# A nanobody against a Sporomusa cupin, swap by swap

The starting design is a 113-residue nanobody (VHH) that sits across loops and neighbouring strands of its target, a cupin domain-containing protein from Sporomusa. Every structure and binding outcome here is predicted by computation rather than measured.

Target sequence: MSKCVKLDSLNWEQVRSGVCRKVVHGEGGTISLNKLAAGHEPKPHQHAHEQIAIILKGRTKFTVGNTVYELQENDIVVIPPNVVHFAEVIGDEDCYNLDVFVPRRGDYVETALGSEK

Starting design: DVQLQASGGGSVQAGGSLRLSCVASQNLSDDWWMGWYRQVPGSQRERVALIWKDWTLYAGSVEGRFTISRDNAKNSIYLQMNNLKPEDSAVYYCRAVDDKSYWGQGTQVTVSS

Predicted complex (target, then binder):
């Protein structure tokens, strides 16, 4: 069954200080829109899912294993399964990035729609 | 709250070694990530080394010379600093992070030429 989600209609869910996200599940994957405040505390993590991240706004320093990439709008990084990674915002502007996870991240809770009238 | 106590700083000539220690006031699981940072007067703290579980990351300026390690049984992390250079002189701070950051007080490292 198809579905349409308008990201502007979802509430931001705070993950930690300075990091918010919106989560949408498909059958085979998960999308997460992230907002990273300038100066947020980076948190290394890893997961079995492949992660494909695109920068929608701002600039980030992405550390993937022992490799550091500097990314800006429209740049993509592919993070292999089980590789430790984290992102840091470059400069004073907040960063927005969109992650695609394959397969679906069942541990993420899909973000509920906001109020309707 | 977690308190972190850093120690092991001192004065050493270039080429020498020091080992920094940081003891936490309580047990920290290996899910916490921890690290060492350093600061010279008038500059921001810079990241020197991180550890999370078995994964480590080093600043390029110290890679191959410094080694971060962790002993959960002693609630401690360490920074072994070899082949020290004058530019390594700084106050070194340890940090532990779960949902928020905890910082130790600094320990001064001074490397003379």
């Amino acid at each position: 069954m198809s579905k349409c989600v308008k990201l502007d209609s979802l509430n931001w869910e705070q993950v930690r200080s300075g990091v918010c996200r919106k989560v949408v599940h498909g059958e085979g994957g998960t999308i997460s829109l992230n907002k990273l405040a300038a100066g947020h505390e980076p948190k290394p993590h890893q997961h079995a899912h492949e992660q494909i991240a695109i920068i929608l706004k701002g600039r980030t320093k992405f550390t993937v294993g022992n490799t550091v990439y500097e990314l800006q709008e429209n740049d993509i990084v592919v993070i292999p399964p089980n590789v430790v990674h984290f992102a840091e915002v470059i400069g004073d502007e907040d960063c927005y990035n969109l992650d695609v996870f394959v397969p679906r991240r069942g541990d993420y809770v899909e973000t509920a729609l906001g109020s309707e009238k | 709250d977690v308190q972190l106590q850093a120690s092991g700083g001192g004065s050493v000539q270039a080429g020498g070694s020091l080992r920094l220690s940081c003891v936490a006031s309580q047990n920290l699981s290996d899910d916490w990530w921890m690290g060492w940072y350093r600061q010279v007067p008038g500059s921001q703290r810079e990241r020197v080394a991180l550890i999370w579980k078995d994964w480590t990351l080093y600043a390029g300026s110290v890679e191959g010379r410094f080694t971060i390690s962790r002993d959960n049984a002693k609630n401690s992390i360490y920074l072994q600093m070899n082949n020290l250079k004058p530019e390594d002189s700084a106050v070194y701070y340890c940090r532990a992070v779960d949902d928020k950051s905890y910082w130790g007080q600094g320990t001064q490292v001074t490397v003379s030429s």

Numbering is sequential along each chain and follows no antibody scheme. Target residues are always labelled as such, and all others belong to the binder.

In CDR1, W33 lies against target P42 and P44 and hydrogen-bonds to the backbone of the former. In CDR2, W52 covers target P44, H45, Q46 and V84, while W55 meets target P44, V84 and F86. L50 and L57 also rest on target F86, with L57 extending to target T63.

Framework residue R47 touches target F86 and forms a salt bridge with target E88, though it lies near the like charge of target K61. In CDR3, R95 pairs with target E41.

Each design is made from, and compared with, the best so far, called the reference. The starting design is the first reference.

## Design 1: S101Y

Q: Is predicted binding lower or higher after S101Y?

A: Lower. In CDR3, serine only grazes target E41, whereas tyrosine presses against it. Elsewhere, W55 gains a hydrogen bond to the backbone of target G65 and D99 a salt bridge with target K43, but these do not compensate. A bulky ring may be a poor neighbour for the glutamate's carboxylate.

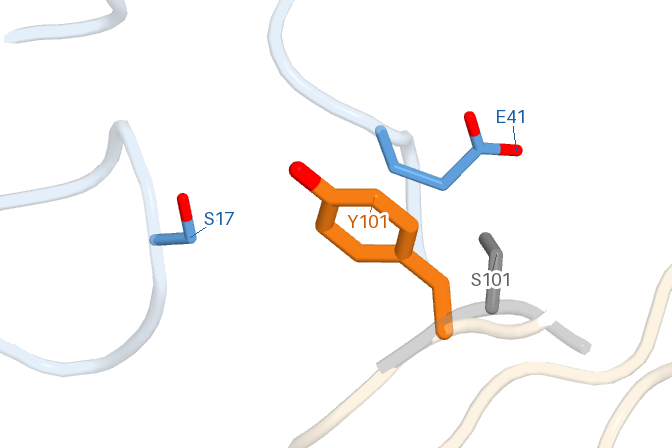
S101Y beside target S17 and E41, with the old side chain gray, the new one orange and target residues blue. These views use one predicted model apiece and draw its polar contacts as dashes; the text goes by what most predictions agree on, which may be fewer bonds.

## Design 2: W32F

Q: What would you expect W32F to do to binding strength, if anything?

A: Probably nothing. Neither ring at this CDR1 position keeps a steady contact with the target, which may be why the smaller one serves equally well. V97 newly touches target E41, without evident benefit.

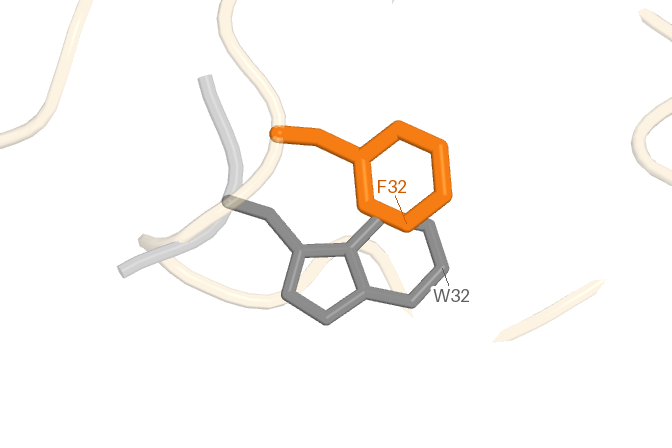
W32F, with no target residue close enough to be drawn.

## Design 3: D99H

Q: Is D99H predicted to retain, exceed or fall short of the reference's binding?

A: Retain it. This CDR3 aspartate only brushes target K43, and histidine is just as loosely placed by target S17 and E41. The negative charge here seems to contribute little.

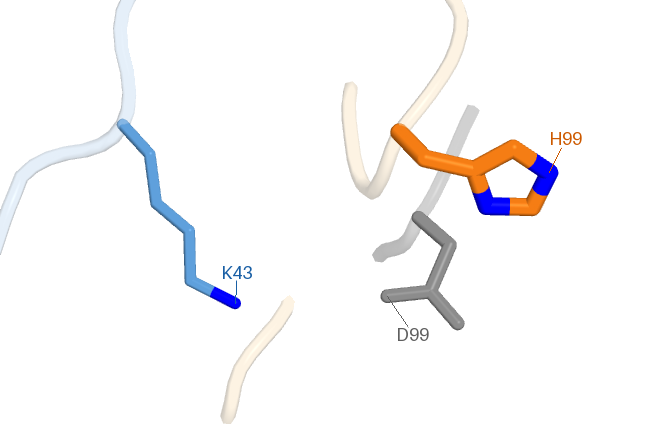
D99H beside target K43.

## Design 4: W33Y+W52L

Q: Is W33Y+W52L modelled as a stronger binder than the reference, or a weaker one?

A: A weaker one. Y33 keeps the hydrogen bond to the backbone of target P42 and adds one to target E41, while its packing shifts from target P42 and P44 to target K43 and P44. L52 still meets target P44 and V84 but no longer reaches target H45 and Q46.

New hydrogen bonds also link W55 to the backbone of target G65, and the T56 backbone to target N66. Losing two broad indole rings may outweigh these polar gains, though neither swap can be blamed alone.

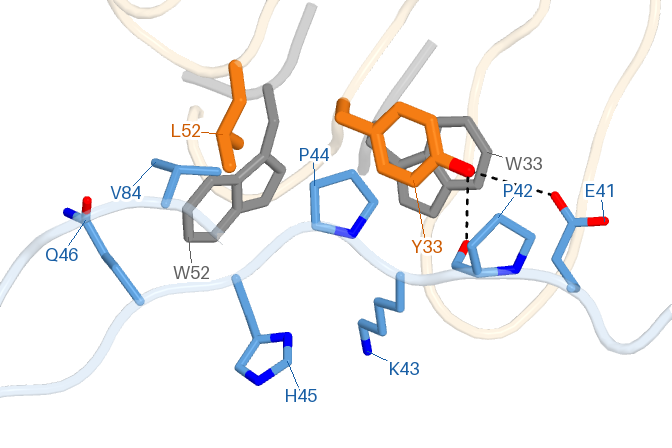
W33Y+W52L with target E41, P42, K43, P44, H45, Q46 and V84.

## Design 5: L57P+S101E

Q: In short, what is the expected effect of L57P+S101E?

A: It is expected to diminish binding. L57 rests on target T63 and F86 in the reference, and S101 skims target E41, but the variant cannot be placed reliably. Proline might distort CDR2, and glutamate might repel target E41. The paired swaps leave both possibilities open.

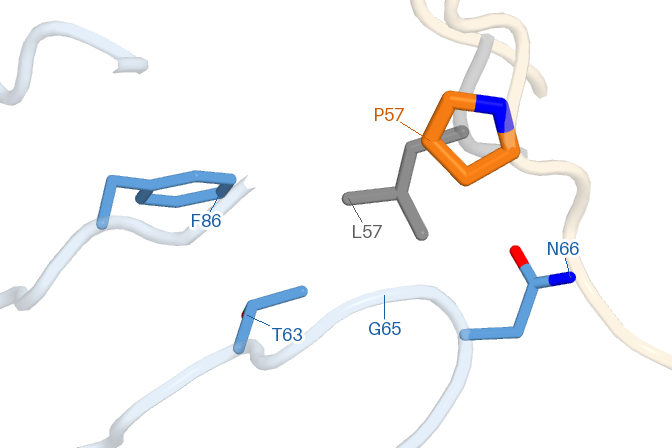
L57P with target T63, G65, N66 and F86.

## Design 6: W52N

Q: Does W52N leave predicted binding lower or higher?

A: Much lower. Tryptophan spans target P44, H45, Q46 and V84, and with asparagine no dependable binding arrangement emerges. A small polar amide presumably cannot replace the broad ring over this patch, which suggests that W52 is an anchor.

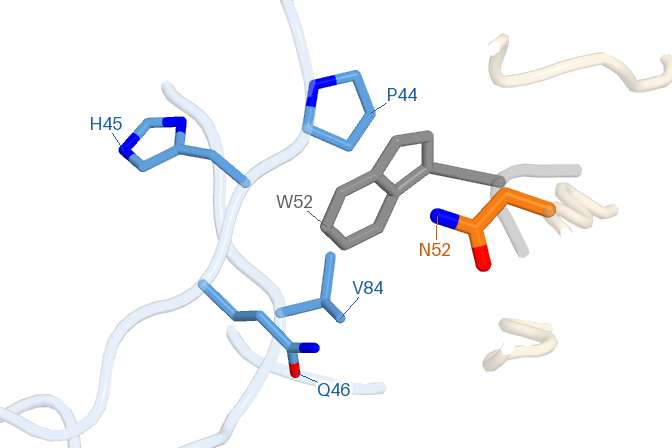
W52N with target P44, H45, Q46 and V84.

## Design 7: L50F+S101D

Q: What, if anything, should we expect L50F+S101D to do to binding?

A: Probably weaken it greatly. L50 fits against target F86 and S101 lies just within reach of target E41, but the variant's position on the target is uncertain. Crowding by the larger ring and repulsion between the two acids are both plausible, and this design cannot separate them.

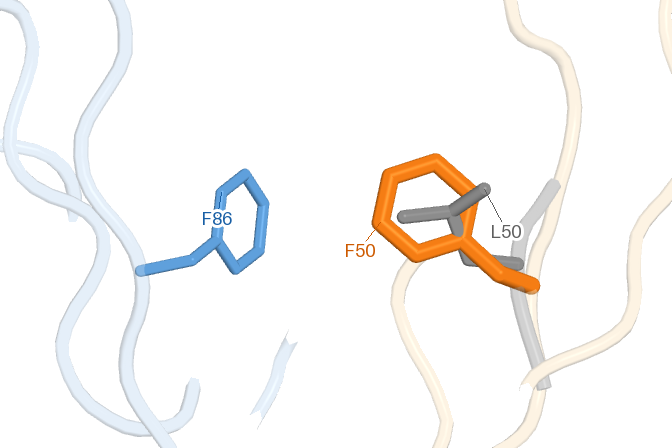
L50F beside target F86.

## Design 8: D99N

Q: Does the computed binding of D99N match, exceed or fall short of the reference's?

A: It matches. Neutral asparagine trades a glancing contact with target K43 for equally faint ones with target R16 and E41. As with histidine, position 99 appears peripheral.

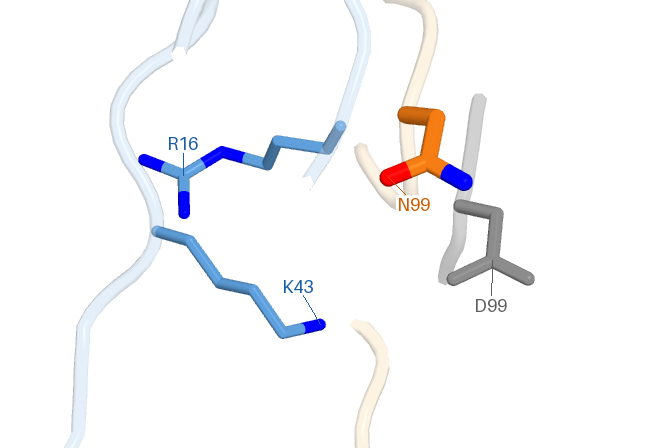
D99N with target R16 and K43.

## Design 9: T56F

Q: Which better describes T56F, a stronger predicted binder or a weaker one?

A: Neither; it is about equivalent. Threonine and phenylalanine both scarcely reach target N66. Although position 56 lies between two contacting CDR2 residues, the added ring apparently finds little to lean on.

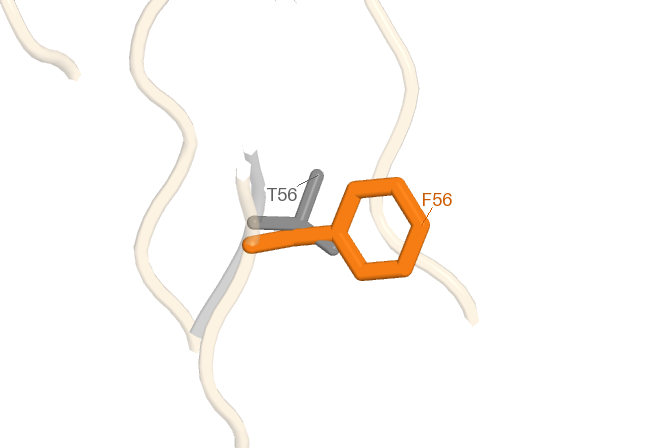
T56F, with no target residue near enough to be drawn.

## Design 10: L50G

Q: Briefly, what effect is L50G expected to have on binding?

A: Essentially none. Glycine gives up leucine's contact with target F86. W33 now touches that ring but loses its hydrogen bond to the backbone of target P42, and D31 gains a salt bridge with target K43. This rearrangement may make up for the missing side chain.

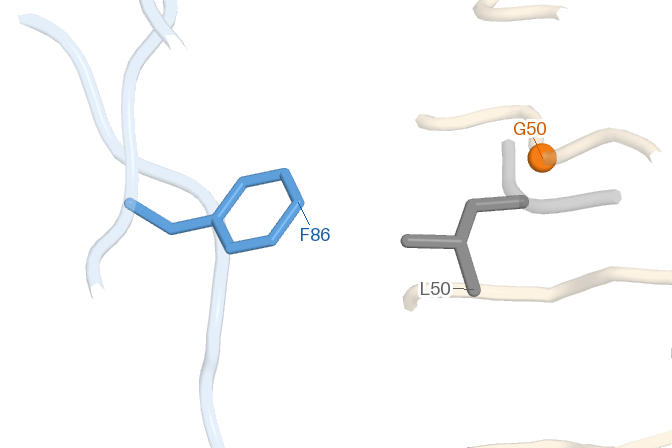
L50G beside target F86.

## Design 11: W55A+T56L

Q: Is modelled binding lower or higher after W55A+T56L?

A: Neither; essentially the same. A55 keeps contact with target V84 but loses target P44 and F86, while L56, like threonine, only grazes target N66.

Neighbours may compensate: R47 hydrogen-bonds to target T63, L57 meets target G65, and the Y58 backbone hydrogen-bonds to target N66. Tryptophan at 55 is dispensable, at least in this pairing.

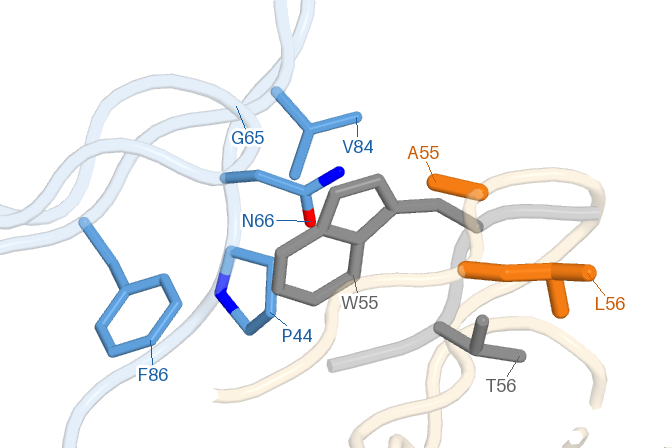
W55A+T56L with target P44, G65, N66, V84 and F86.

## Design 12: L57F

Q: What would you expect L57F to do to the strength of binding?

A: Probably strengthen it. Phenylalanine keeps leucine's contact with target T63, leaves target F86 and reaches target N66 and V68. Hydrogen bonds form from R47 to target T63 and from the Y58 backbone to target N66.

Both bonds also appear in design 11 without a net gain, so the ring's longer reach may be what helps. L57F is carried forward as the new reference.

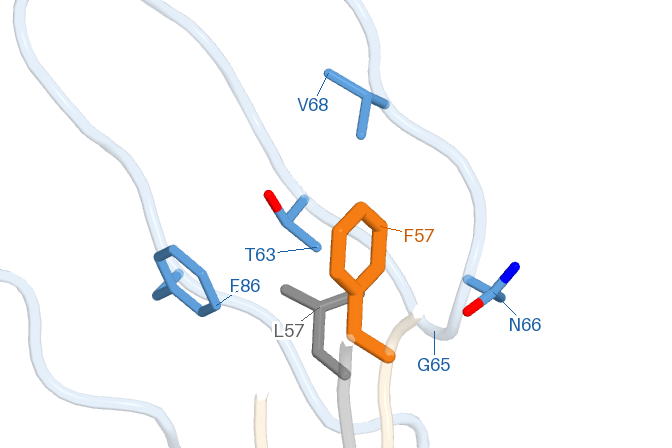
L57F with target T63, G65, N66, V68 and F86.

## Design 13: F57L+S101A

Q: Is F57L+S101A predicted to retain, exceed or fall short of the reference's binding?

A: Fall short. Leucine keeps target T63 but gives up target N66 and V68, and the hydrogen bonds just gained by R47 and Y58 disappear. In this reference, S101 hydrogen-bonds to target E41 through both backbone and side chain, whereas alanine merely rests against it. Either swap could account for the decline, which a regained contact between W52 and target Q46 does not prevent.

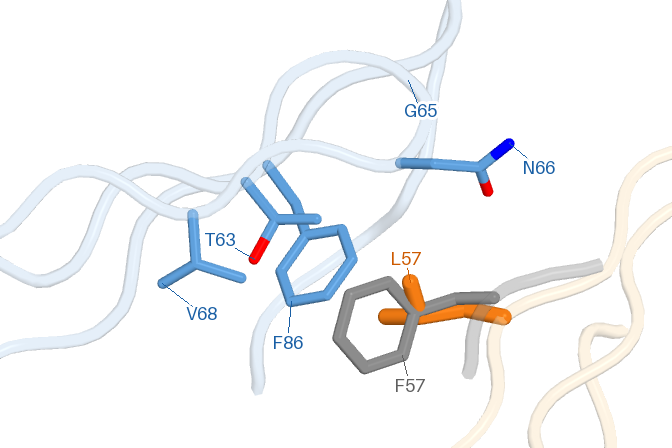
F57L with target T63, G65, N66, V68 and F86.

## Design 14: W55Y

Q: Does W55Y give a stronger predicted binder than the reference, or a weaker one?

A: A far weaker one. Alongside F57, W55 lies against target P44, G65, V84 and F86 and hydrogen-bonds to the backbone of target G65. The tyrosine variant has no reliable placement, so its contacts cannot explain why so conservative a swap costs so much.

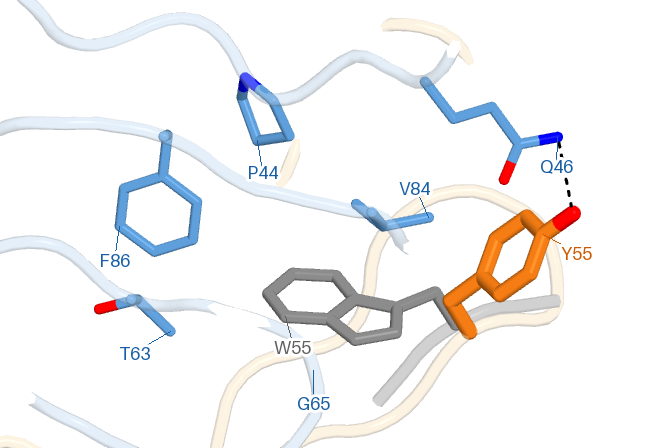
W55Y with target P44, Q46, T63, G65, V84 and F86.

## Design 15: W55Y+F57L

Q: What is the expected effect of W55Y+F57L?

A: It is expected to enhance binding. Y55 keeps the hydrogen bond to the backbone of target G65 and touches target G65 and V84, though no longer target P44 and F86. L57 holds target T63 and N66 and exchanges target V68 for target F86. V97 gains contact with target E41, while hydrogen bonds from R47, Y58 and S101 to target T63, N66 and E41, respectively, are lost.

Tyrosine at 55 fares badly beside F57 but well beside L57, so the positions appear coupled, perhaps because leucine lets tyrosine settle against the target. This becomes the reference, differing from the start only by W55Y.

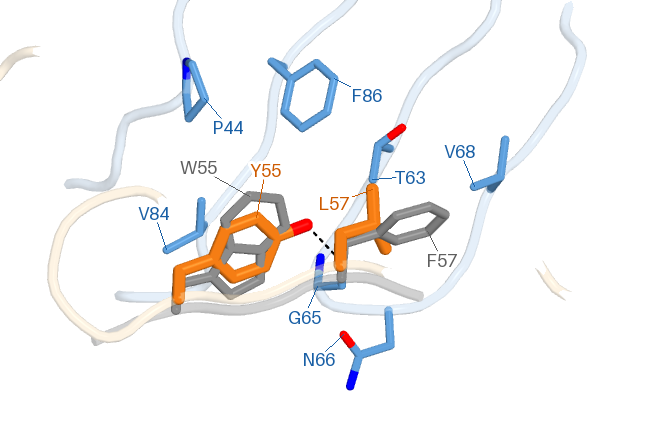
W55Y+F57L with target P44, T63, G65, N66, V68, V84 and F86.

## Design 16: S101V

Q: Is computed binding lower or higher after S101V?

A: Lower. Valine sits against target E41, which serine only brushes in this reference. L57 loses target N66, while W52 gains target Q46. A branched, nonpolar side chain probably suits the charged glutamate less well than a small hydroxyl does.

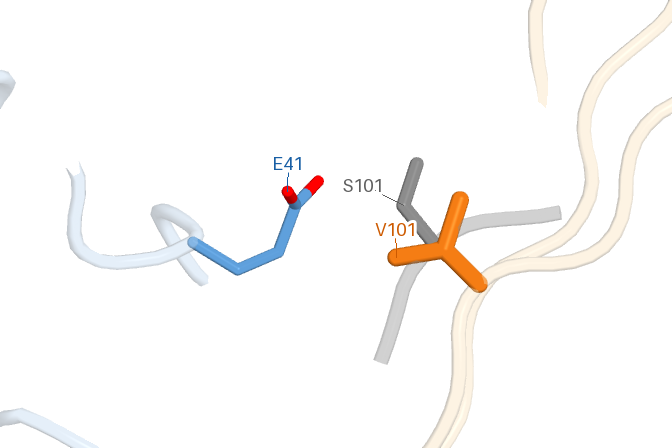
S101V beside target E41.

## Design 17: R95W+V97L

Q: What would you expect R95W+V97L to do to binding, if anything?

A: Probably weaken it severely. In the reference, R95 forms a salt bridge with target E41 and V97 rests against the same residue. The variant yields no trustworthy complex. Tryptophan cannot supply the positive charge and both swaps add bulk, but their separate costs are unknown.

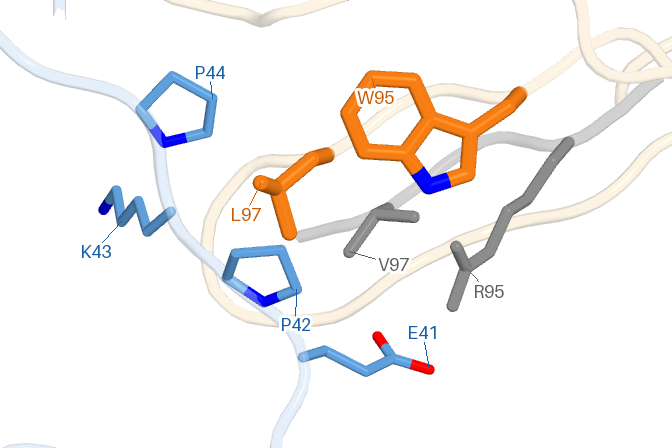
R95W+V97L with target E41, P42, K43 and P44.

## Design 18: R95K

Q: Does the predicted binding of R95K match, exceed or fall short of the reference's?

A: It exceeds it. Lysine preserves the salt bridge with target E41, S101 regains a hydrogen bond to that glutamate, and Y55 now reaches target F86. Lysine's compact charged tip may allow a closer fit than arginine's broad one. R95K is carried forward with W55Y in the new reference.

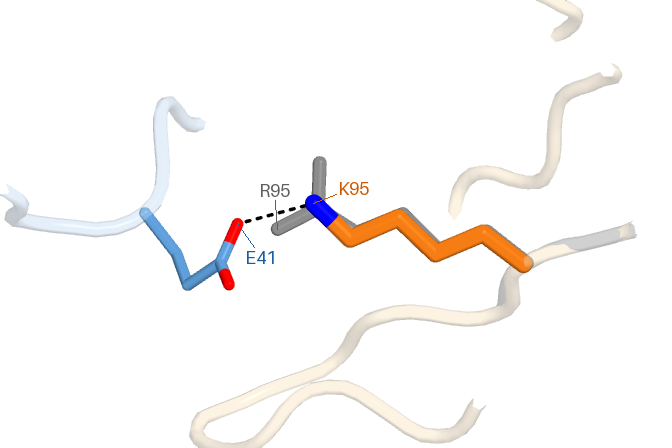
R95K beside target E41.

## Design 19: S101W

Q: Is S101W modelled as a stronger binder than the reference, or a weaker one?

A: A weaker one. Tryptophan still lies against target E41 but lacks serine's hydrogen bond to it. Together with the tyrosine and valine results, this suggests that the spot suits a small polar side chain. The reference stands.

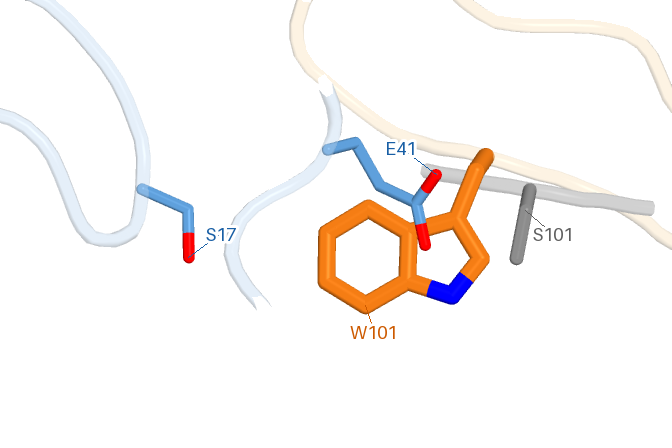
S101W with target S17 and E41.

## The final design

The best design overall is design 18, which carries W55Y+R95K relative to the start. It is predicted to bind far better than the starting design, and its interface is modelled with confidence.

Final sequence: DVQLQASGGGSVQAGGSLRLSCVASQNLSDDWWMGWYRQVPGSQRERVALIWKDYTLYAGSVEGRFTISRDNAKNSIYLQMNNLKPEDSAVYYCKAVDDKSYWGQGTQVTVSS

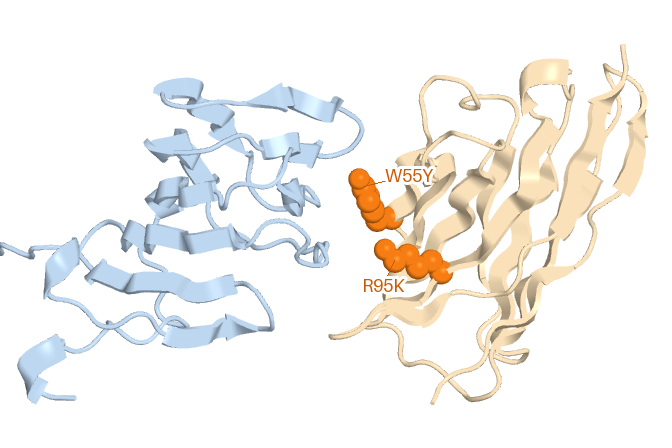
The whole final complex, with the target pale blue, the binder pale orange and the side chains changed by W55Y+R95K as orange spheres.

## What this target wants from a binder

The predictions favor broad aromatic rings over the target's proline-containing loop: W33 on target P42 and P44, and W52 on target P44, H45 and V84. The case for W52 is firmer, since W33 is never changed alone.

Along target T63, G65, N66, V84 and F86, they favor choosing positions 55 and 57 together. A tyrosine that hydrogen-bonds to the backbone of target G65 does best, provided leucine sits at 57. L50 adds contact with target F86 but appears dispensable, while R47 pairs with target E88 and remains untested.

Around target E41, they favor a positive charge at 95, lysine over arginine, and a small hydroxyl at 101, with V97 alongside. The swaps tried at 32, 56 and 99 make little difference.

The predictions argue against a small polar residue at 52, bulkier or more hydrophobic residues at 101, and Y55 combined with F57. Proline at 57, phenylalanine at 50, acids at 101 and R95W+V97L also look unfavorable, though that evidence comes only from paired swaps.